# A nanobody against the DNA-binding protein YbaB

The target is YbaB, a DNA-binding protein from Micromonosporaceae, and the binder is a nanobody (VHH) of 120 residues. The starting design has no well-defined place on the target, so none of its contacts can be relied on. All structures here are predicted, and the changes in binding come from a computational model's assessment of those interfaces, not from measurement.

Target sequence: MTSGGLPDFRQLTEHLSQLTADMQRTQEEFAAADVYGGSPDGLVRATMRSGKLAALTIDPTAMGQDSTRLAAQVLAAVQDCEVRSAELLMRRTGPMNQAMEKVIGEIASPPR

Starting nanobody: EVQLVESGGGLVQAGGSLRLSCAASGFTFSTYGMTWYRQAPGKEREWVAAIYPNGSTYYADSVKGRFTISRDNSKNTVYLQMNSLKPEDTAVYYCNVPLYGVGIPYKDYWGQGTQVTVSS

Predicted structure:
Amino acid sequence: MTSGGLPDFRQLTEHLSQLTADMQRTQEEFAAADVYGGSPDGLVRATMRSGKLAALTIDPTAMGQDSTRLAAQVLAAVQDCEVRSAELLMRRTGPMNQAMEKVIGEIASPPR
Amino acid sequence: EVQLVESGGGLVQAGGSLRLSCAASGFTFSTYGMTWYRQAPGKEREWVAAIYPNGSTYYADSVKGRFTISRDNSKNTVYLQMNSLKPEDTAVYYCNVPLYGVGIPYKDYWGQGTQVTVSS
Repeated sequence: MTSGGLPDFRQLTEHLSQLTADMQRTQEEFAAADVYGGSPDGLVRATMRSGKLAALTIDPTAMGQDSTRLAAQVLAAVQDCEVRSAELLMRRTGPMNQAMEKVIGEIASPPR
Repeated sequence: EVQLVESGGGLVQAGGSLRLSCAASGFTFSTYGMTWYRQAPGKEREWVAAIYPNGSTYYADSVKGRFTISRDNSKNTVYLQMNSLKPEDTAVYYCNVPLYGVGIPYKDYWGQGTQVTVSS
């Protein structure tokens, strides 16, 4: 821990601690969040949790279609979940990345 | 609040045509797929047609080539054009939207339905 005026090391330490806590909270919220997705016709529904497929349901109406069409709908539902999971992660990590860049900039500038 | 209101049903002779409308409100219409179902007395509800935000359409085999689903995002409305109607098409027709997303479990919303009767 640096004491004295330049730069204020206590303030930097507080920012790093807050950033670490925020990153931990964001990761915990992402891991706990259920992400729901569906095929375009709504007959196949998928749920992802922590980036993994947790549930898949197929409406009985979809079972009357040929297997190639059904497989495409299942894939679409899972991909919808993957897109939504990626958007959740980007939305929650964007402010963190900006905060991290600010902290890194404070450390690297001015010259020591 | 999510609301779906169907209209355009009625009595029509076999071989005739009807156009159903479903006016939607309470959600961002342009980002969700919309679906038509139908239910004849004493039967289970049957999927009929779906339309995606990008305009892609899908049909049950029993109506393919006779029914056309479409949407107008400026009016928050989905349509079902029904041609070459048969007595077997007699049913209450329902509009449906499943809402879902991050932390938002599926919830299916249904309209009250509109009666279509195909006979003499």

Residues are numbered sequentially along each chain, not by an antibody scheme. Each trial makes one swap in the parent sequence, meaning the best design up to that point.

## Trial 1: Tyr100Gly

With Tyr100Gly, in the binder's CDR3, predicted binding comes out weaker than for the parent sequence. Neither version settles into a reliable pose, so no particular contact explains the loss. Glycine removes a large aromatic surface and loosens the backbone, either of which could count against it.

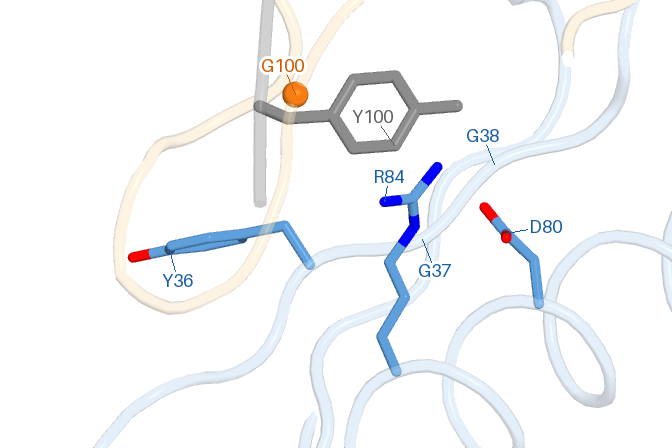
Tyr100Gly near target Tyr36, Gly37, Gly38, Asp80 and Arg84, with the old side chain in gray, the new one in orange and the target's residues in blue. In every panel, a dashed line is a polar contact in that particular model; a bond that most other predictions lack is treated as absent in the text.

## Trial 2: Asp108Asn

The likely effect of Asp108Asn, near the end of CDR3, is that modelled binding gets weaker. The placement is uncertain before and after. Asparagine keeps the size of aspartate but drops its negative charge, which suggests that the charge is useful.

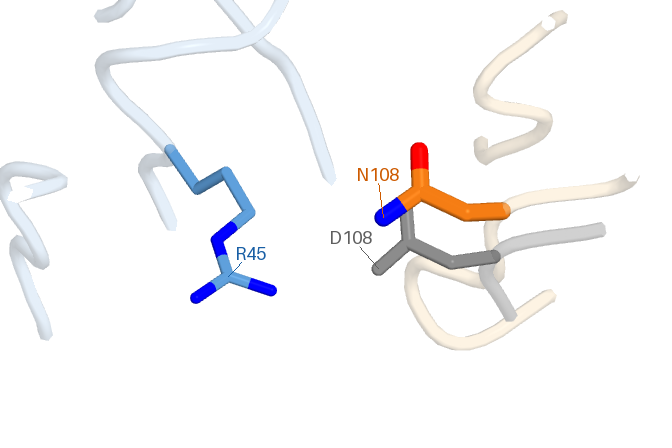
Asp108Asn, shown with target Arg45.

## Trial 3: Gly101Tyr

Within the binder's CDR3, the Gly101Tyr swap decreases predicted affinity for the target. There is still no dependable pose from which to read contacts. Glycine permits close approaches and backbone angles that other residues do not, and a bulky ring may interfere with either.

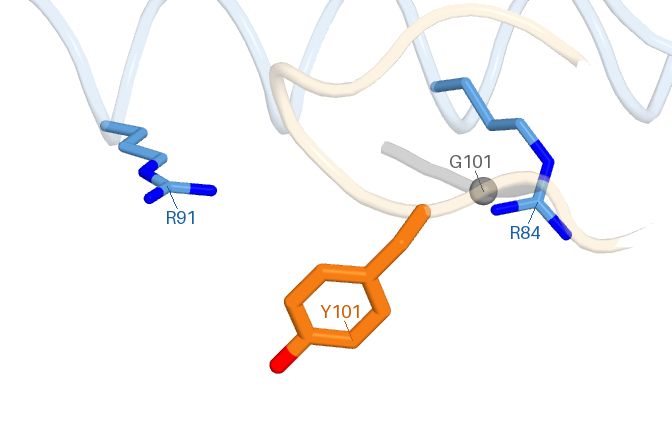
Gly101Tyr near target Arg84 and Arg91, with the old binder laid onto the new pose.

## Trial 4: Pro98Ile

With Pro98Ile, binding is computed to be weaker than for the parent sequence. Both complexes are too uncertain to show why. Proline restricts the backbone near the base of CDR3, and isoleucine may hold the loop's shape less well.

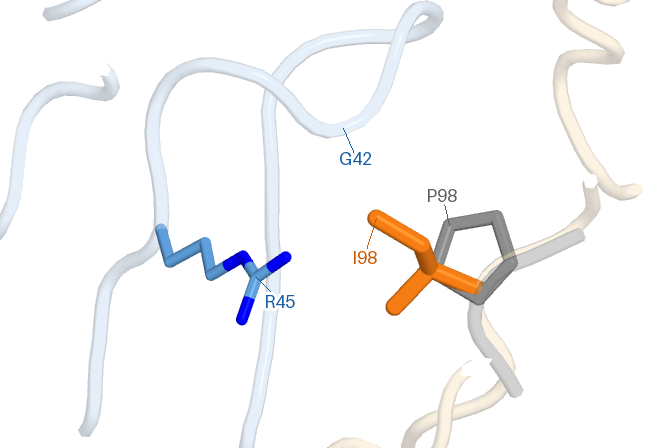
Pro98Ile, shown with target Gly42 and Arg45.

## Trial 5: Tyr106Asp

The expected effect of Tyr106Asp is that binding gets weaker. The binder remains without a settled position. A short carboxylate offers little packing surface and is costly to bury, so this CDR3 position may prefer a larger, less polar group.

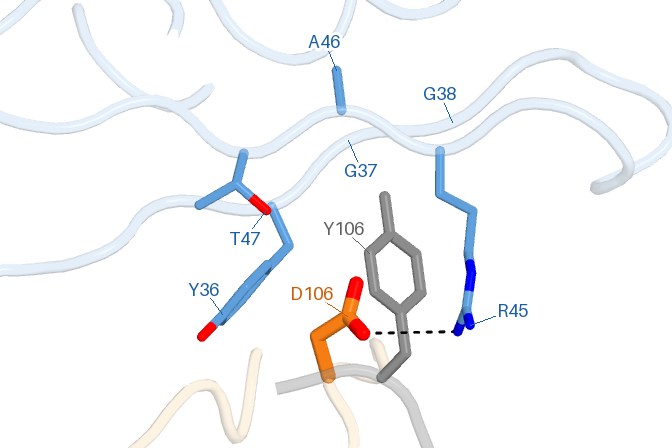
Tyr106Asp beside target Tyr36, Gly37, Gly38, Arg45, Ala46 and Thr47.

## Trial 6: Pro105Asp

The Pro105Asp swap in CDR3 lowers the binder's predicted affinity. No trustworthy contacts are available for either residue. The swap trades a rigid, nonpolar ring for a charge and a freer backbone, and the trial cannot separate those effects.

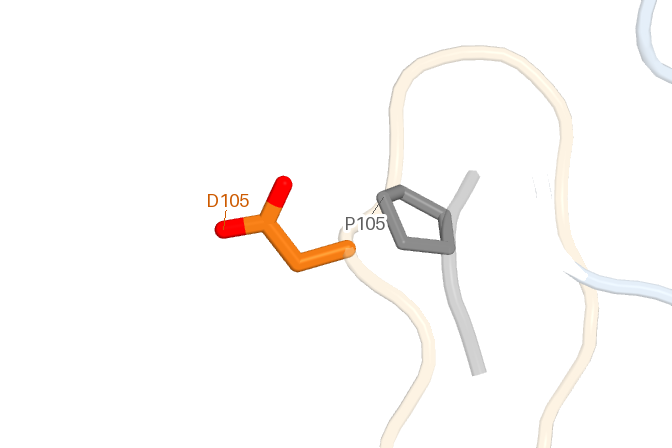
Pro105Asp, with the old binder laid onto the new pose and no target residue close enough to be drawn.

## Trial 7: Gly103Val

With Gly103Val, modelled binding comes out weaker than for the parent sequence. The pose is again unresolved. Valine branches close to the backbone and may hinder a turn that glycine allows in the middle of CDR3.

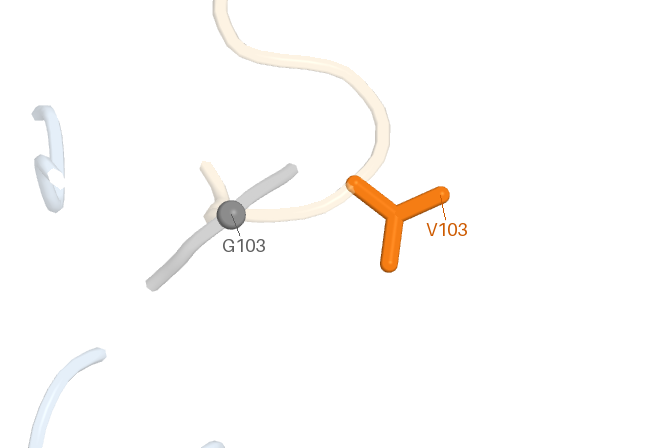
Gly103Val, with the old binder laid onto the new pose and no target residue within drawing range.

## Trial 8: Gly101Lys

The predicted effect of Gly101Lys is that binding gets weaker. Neither complex is defined well enough to assign contacts. Since a flexible cation and an aromatic ring both lose to glycine here, the simplest inference is that the position favors having no side chain.

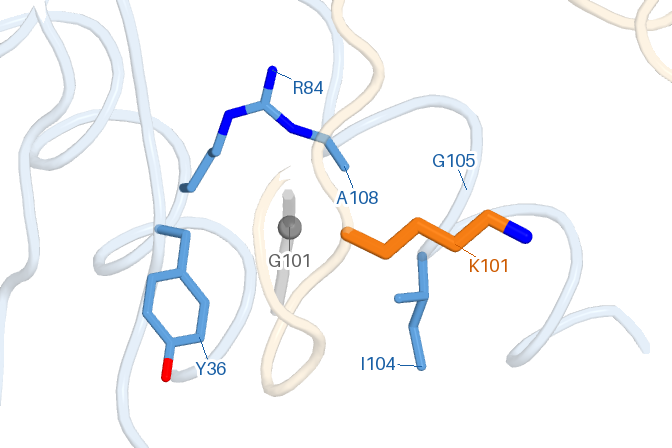
Gly101Lys, shown with target Tyr36, Arg84, Ile104, Gly105 and Ala108.

## Trial 9: Tyr58Phe

Within the binder's CDR2, Tyr58Phe leaves predicted affinity about the same. The swap removes only a hydroxyl group, which appears to matter little, although the pose is uncertain with or without it. Tyr58 stays, and the starting design is still the parent sequence.

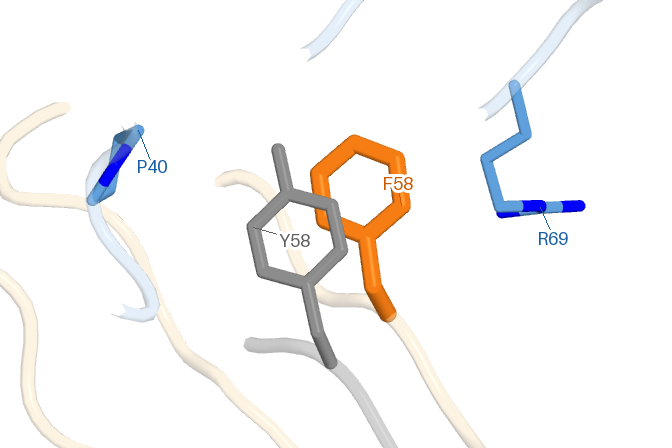
Tyr58Phe near target Pro40 and Arg69.

## Trial 10: Tyr106Phe

With Tyr106Phe, predicted binding comes out stronger than for the parent sequence. The binder now takes up a well-defined pose, in which Phe106 lies against the target's strand residues Tyr36, Gly37, Gly38 and Arg45.

Consecutive glycines leave a flat stretch of exposed backbone that suits an aromatic ring. Tyrosine has the same ring, so its hydroxyl may be crowded or buried without a partner here. A dislike of polar groups would also fit the result with aspartate. Phe106 is carried forward.

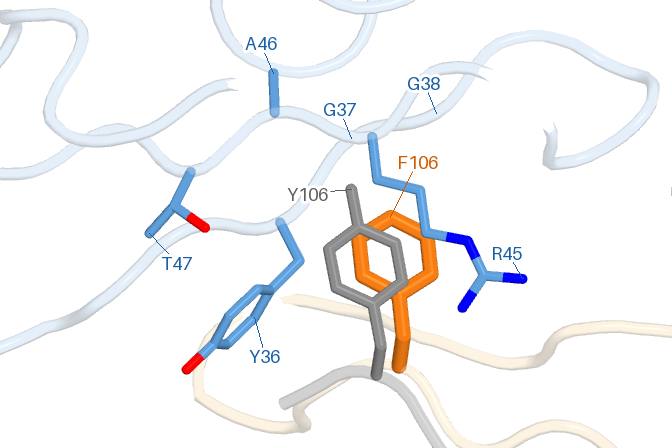
Tyr106Phe beside target Tyr36, Gly37, Gly38, Arg45, Ala46 and Thr47.

## Trial 11: Ala50Val

The likely effect of Ala50Val, in CDR2, is that computed binding gets neither stronger nor weaker. Valine rests against the target's loop residue Asp41, just as alanine does, while the binder's framework residue Trp47 loses its contact with target Leu43. The extra bulk seems to be accommodated without finding a new partner. Ala50 is retained.

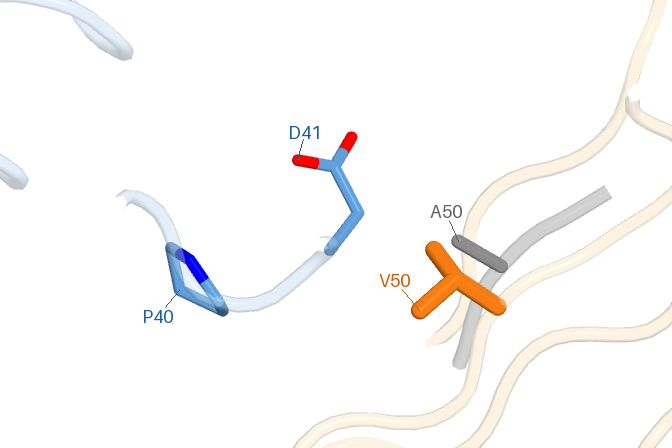
Ala50Val next to target Pro40 and Asp41.

## Trial 12: Phe106Leu

The Phe106Leu swap sharply decreases the binder's predicted affinity. Phenylalanine covers target Tyr36, Gly37, Gly38 and Arg45, whereas with leucine the complex no longer has a reliable pose.

Hydrophobicity alone is evidently not enough, and a branched side chain probably cannot match a ring's broad contact with the strand. Taken together, the four residues tried here point to a flat, nonpolar group. Phe106 stays.

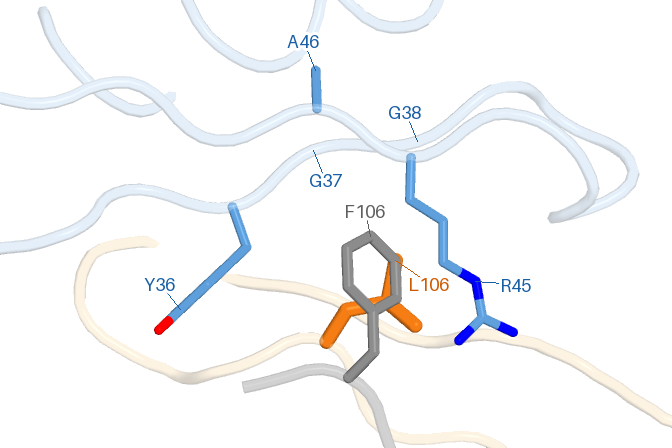
Phe106Leu beside target Tyr36, Gly37, Gly38, Arg45 and Ala46.

## Trial 13: Tyr52His

With Tyr52His, in CDR2, predicted binding comes out much stronger than for the parent sequence. Tyrosine lies against target Pro40 and Asp41 and forms a hydrogen bond to Gln73. Histidine keeps only the Pro40 contact, so its own interactions do not explain the gain.

The surrounding interface shifts, however. Binder Trp47 gains a hydrogen bond to the backbone of target Asp41, and binder Tyr58 leaves Arg69 to settle against Pro40 and Asp41. In CDR3, Tyr100 loses its packing against target Asp80. The smaller ring plausibly lets the target's loop seat more closely against the binder, which outweighs the lost contacts. His52 joins Phe106 in the parent sequence.

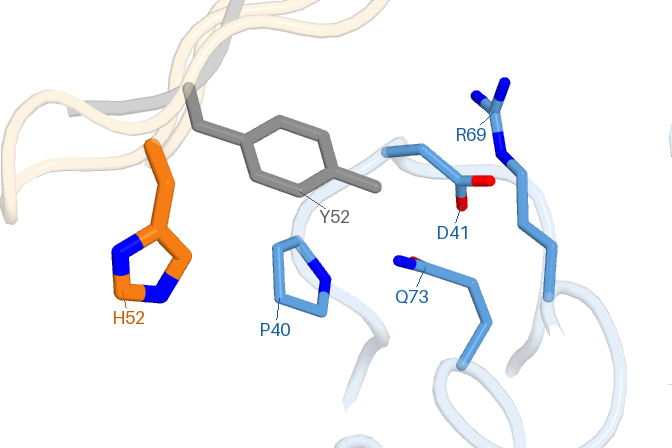
Tyr52His among target Pro40, Asp41, Arg69 and Gln73.

## Trial 14: Pro53Arg

The expected effect of Pro53Arg is that binding gets stronger. Proline at this CDR2 position makes no consistent contact, while arginine reaches a target helix and forms salt bridges with Asp80 and Glu87. These acids lie about two turns apart on the same face, where a long, positively charged side chain can engage both.

Target Arg84 sits between them, close to the new charge, but any repulsion appears to be outweighed. Arg84 also gains partners in the binder: the Thr31 backbone and Tyr100 form hydrogen bonds to it, and Tyr32 packs against it. The improvement may come from this whole network. Arg53 is carried forward.

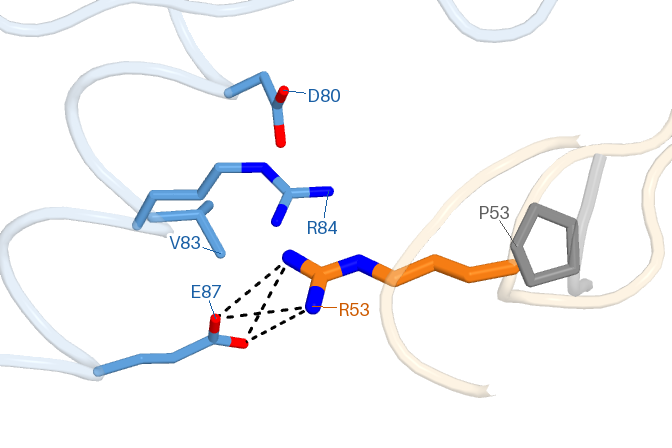
Pro53Arg with target Asp80, Val83, Arg84 and Glu87.

## Trial 15: Thr35Ile

Within the binder's CDR1, Thr35Ile does not appreciably alter predicted affinity. Threonine only grazes target Asp41, and isoleucine makes a similarly faint contact with Gly42. Elsewhere, binder Tyr32 stops packing against target Arg84. Position 35 seems too loosely engaged for added hydrophobic surface to help, and Thr35 remains.

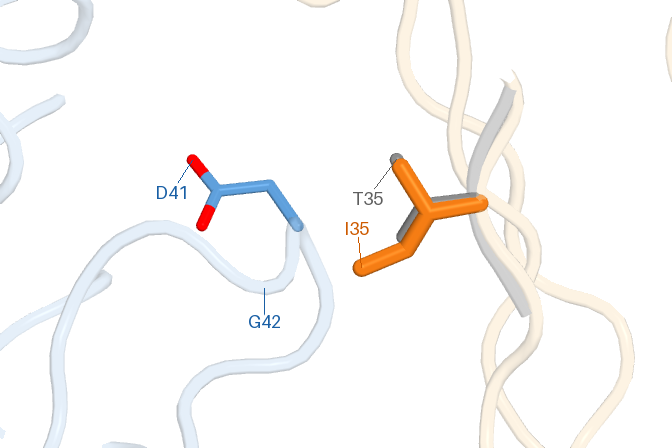
Thr35Ile near target Asp41 and Gly42.

## Trial 16: Tyr58Ile

With Tyr58Ile, modelled binding comes out about equal to that of the parent sequence. Isoleucine preserves the packing against target Pro40 and Asp41, and binder Trp47 adds a contact with Asp41. Along with the earlier phenylalanine swap, made in a different parent sequence, this suggests that neither the hydroxyl nor the ring is essential. Tyr58 is kept.

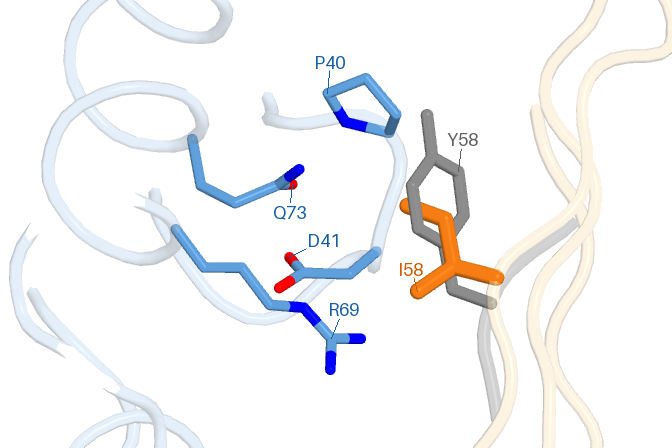
Tyr58Ile among target Pro40, Asp41, Arg69 and Gln73.

## The resulting design

The best design is Tyr52His/Pro53Arg/Tyr106Phe. It has a well-defined modelled interface and is predicted to bind far more strongly than the starting design.

Final nanobody: EVQLVESGGGLVQAGGSLRLSCAASGFTFSTYGMTWYRQAPGKEREWVAAIHRNGSTYYADSVKGRFTISRDNSKNTVYLQMNSLKPEDTAVYYCNVPLYGVGIPFKDYWGQGTQVTVSS

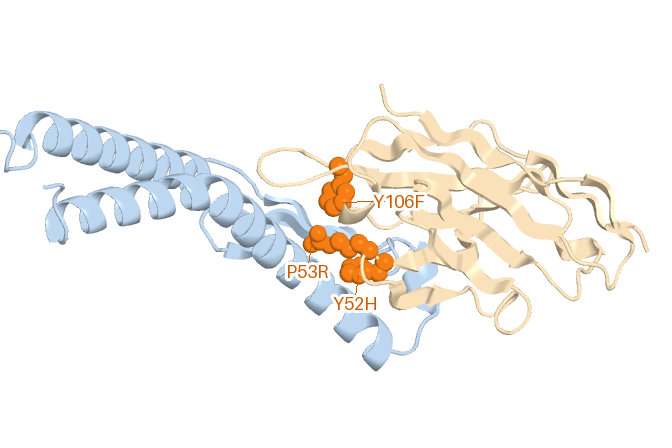
The whole final complex, with the target in pale blue, the binder in pale orange and the side chains that differ from the start as orange spheres.

## What this target wants from a binder

Along the target's stretch from Asp34 to Gly38, the predictions favor a CDR3 that lies close to the backbone. Binder Gly101 and Gly103 form backbone-to-backbone hydrogen bonds with target Tyr36 and Asp34. Phe106 and Tyr100 cover Tyr36, Gly37 and Gly38, Pro105 rests on Tyr36, and Asp108 pairs with Arg45. These roles may account for several early losses, although those trials had no reliable pose. Binder Val102, never varied, packs against target Val35, Ser85 and Leu88.

At the target's Pro40–Asp41 loop, the predictions favor histidine over the larger tyrosine at binder position 52, with Trp47 bonding to the loop's backbone. Binder positions 35, 50 and 58 tolerate the hydrophobic swaps tried but gain nothing from them. On the helix, the favored arrangement is arginine at binder position 53 between target Asp80 and Glu87, with Tyr100 forming hydrogen bonds to Asp80 and Arg84.

The predictions argue against a polar or aliphatic replacement for the binder's Phe106, side chains at 101 or 103, and loss of the ring at 100 or the charge at 108. They also favor keeping the prolines at 98 and 105.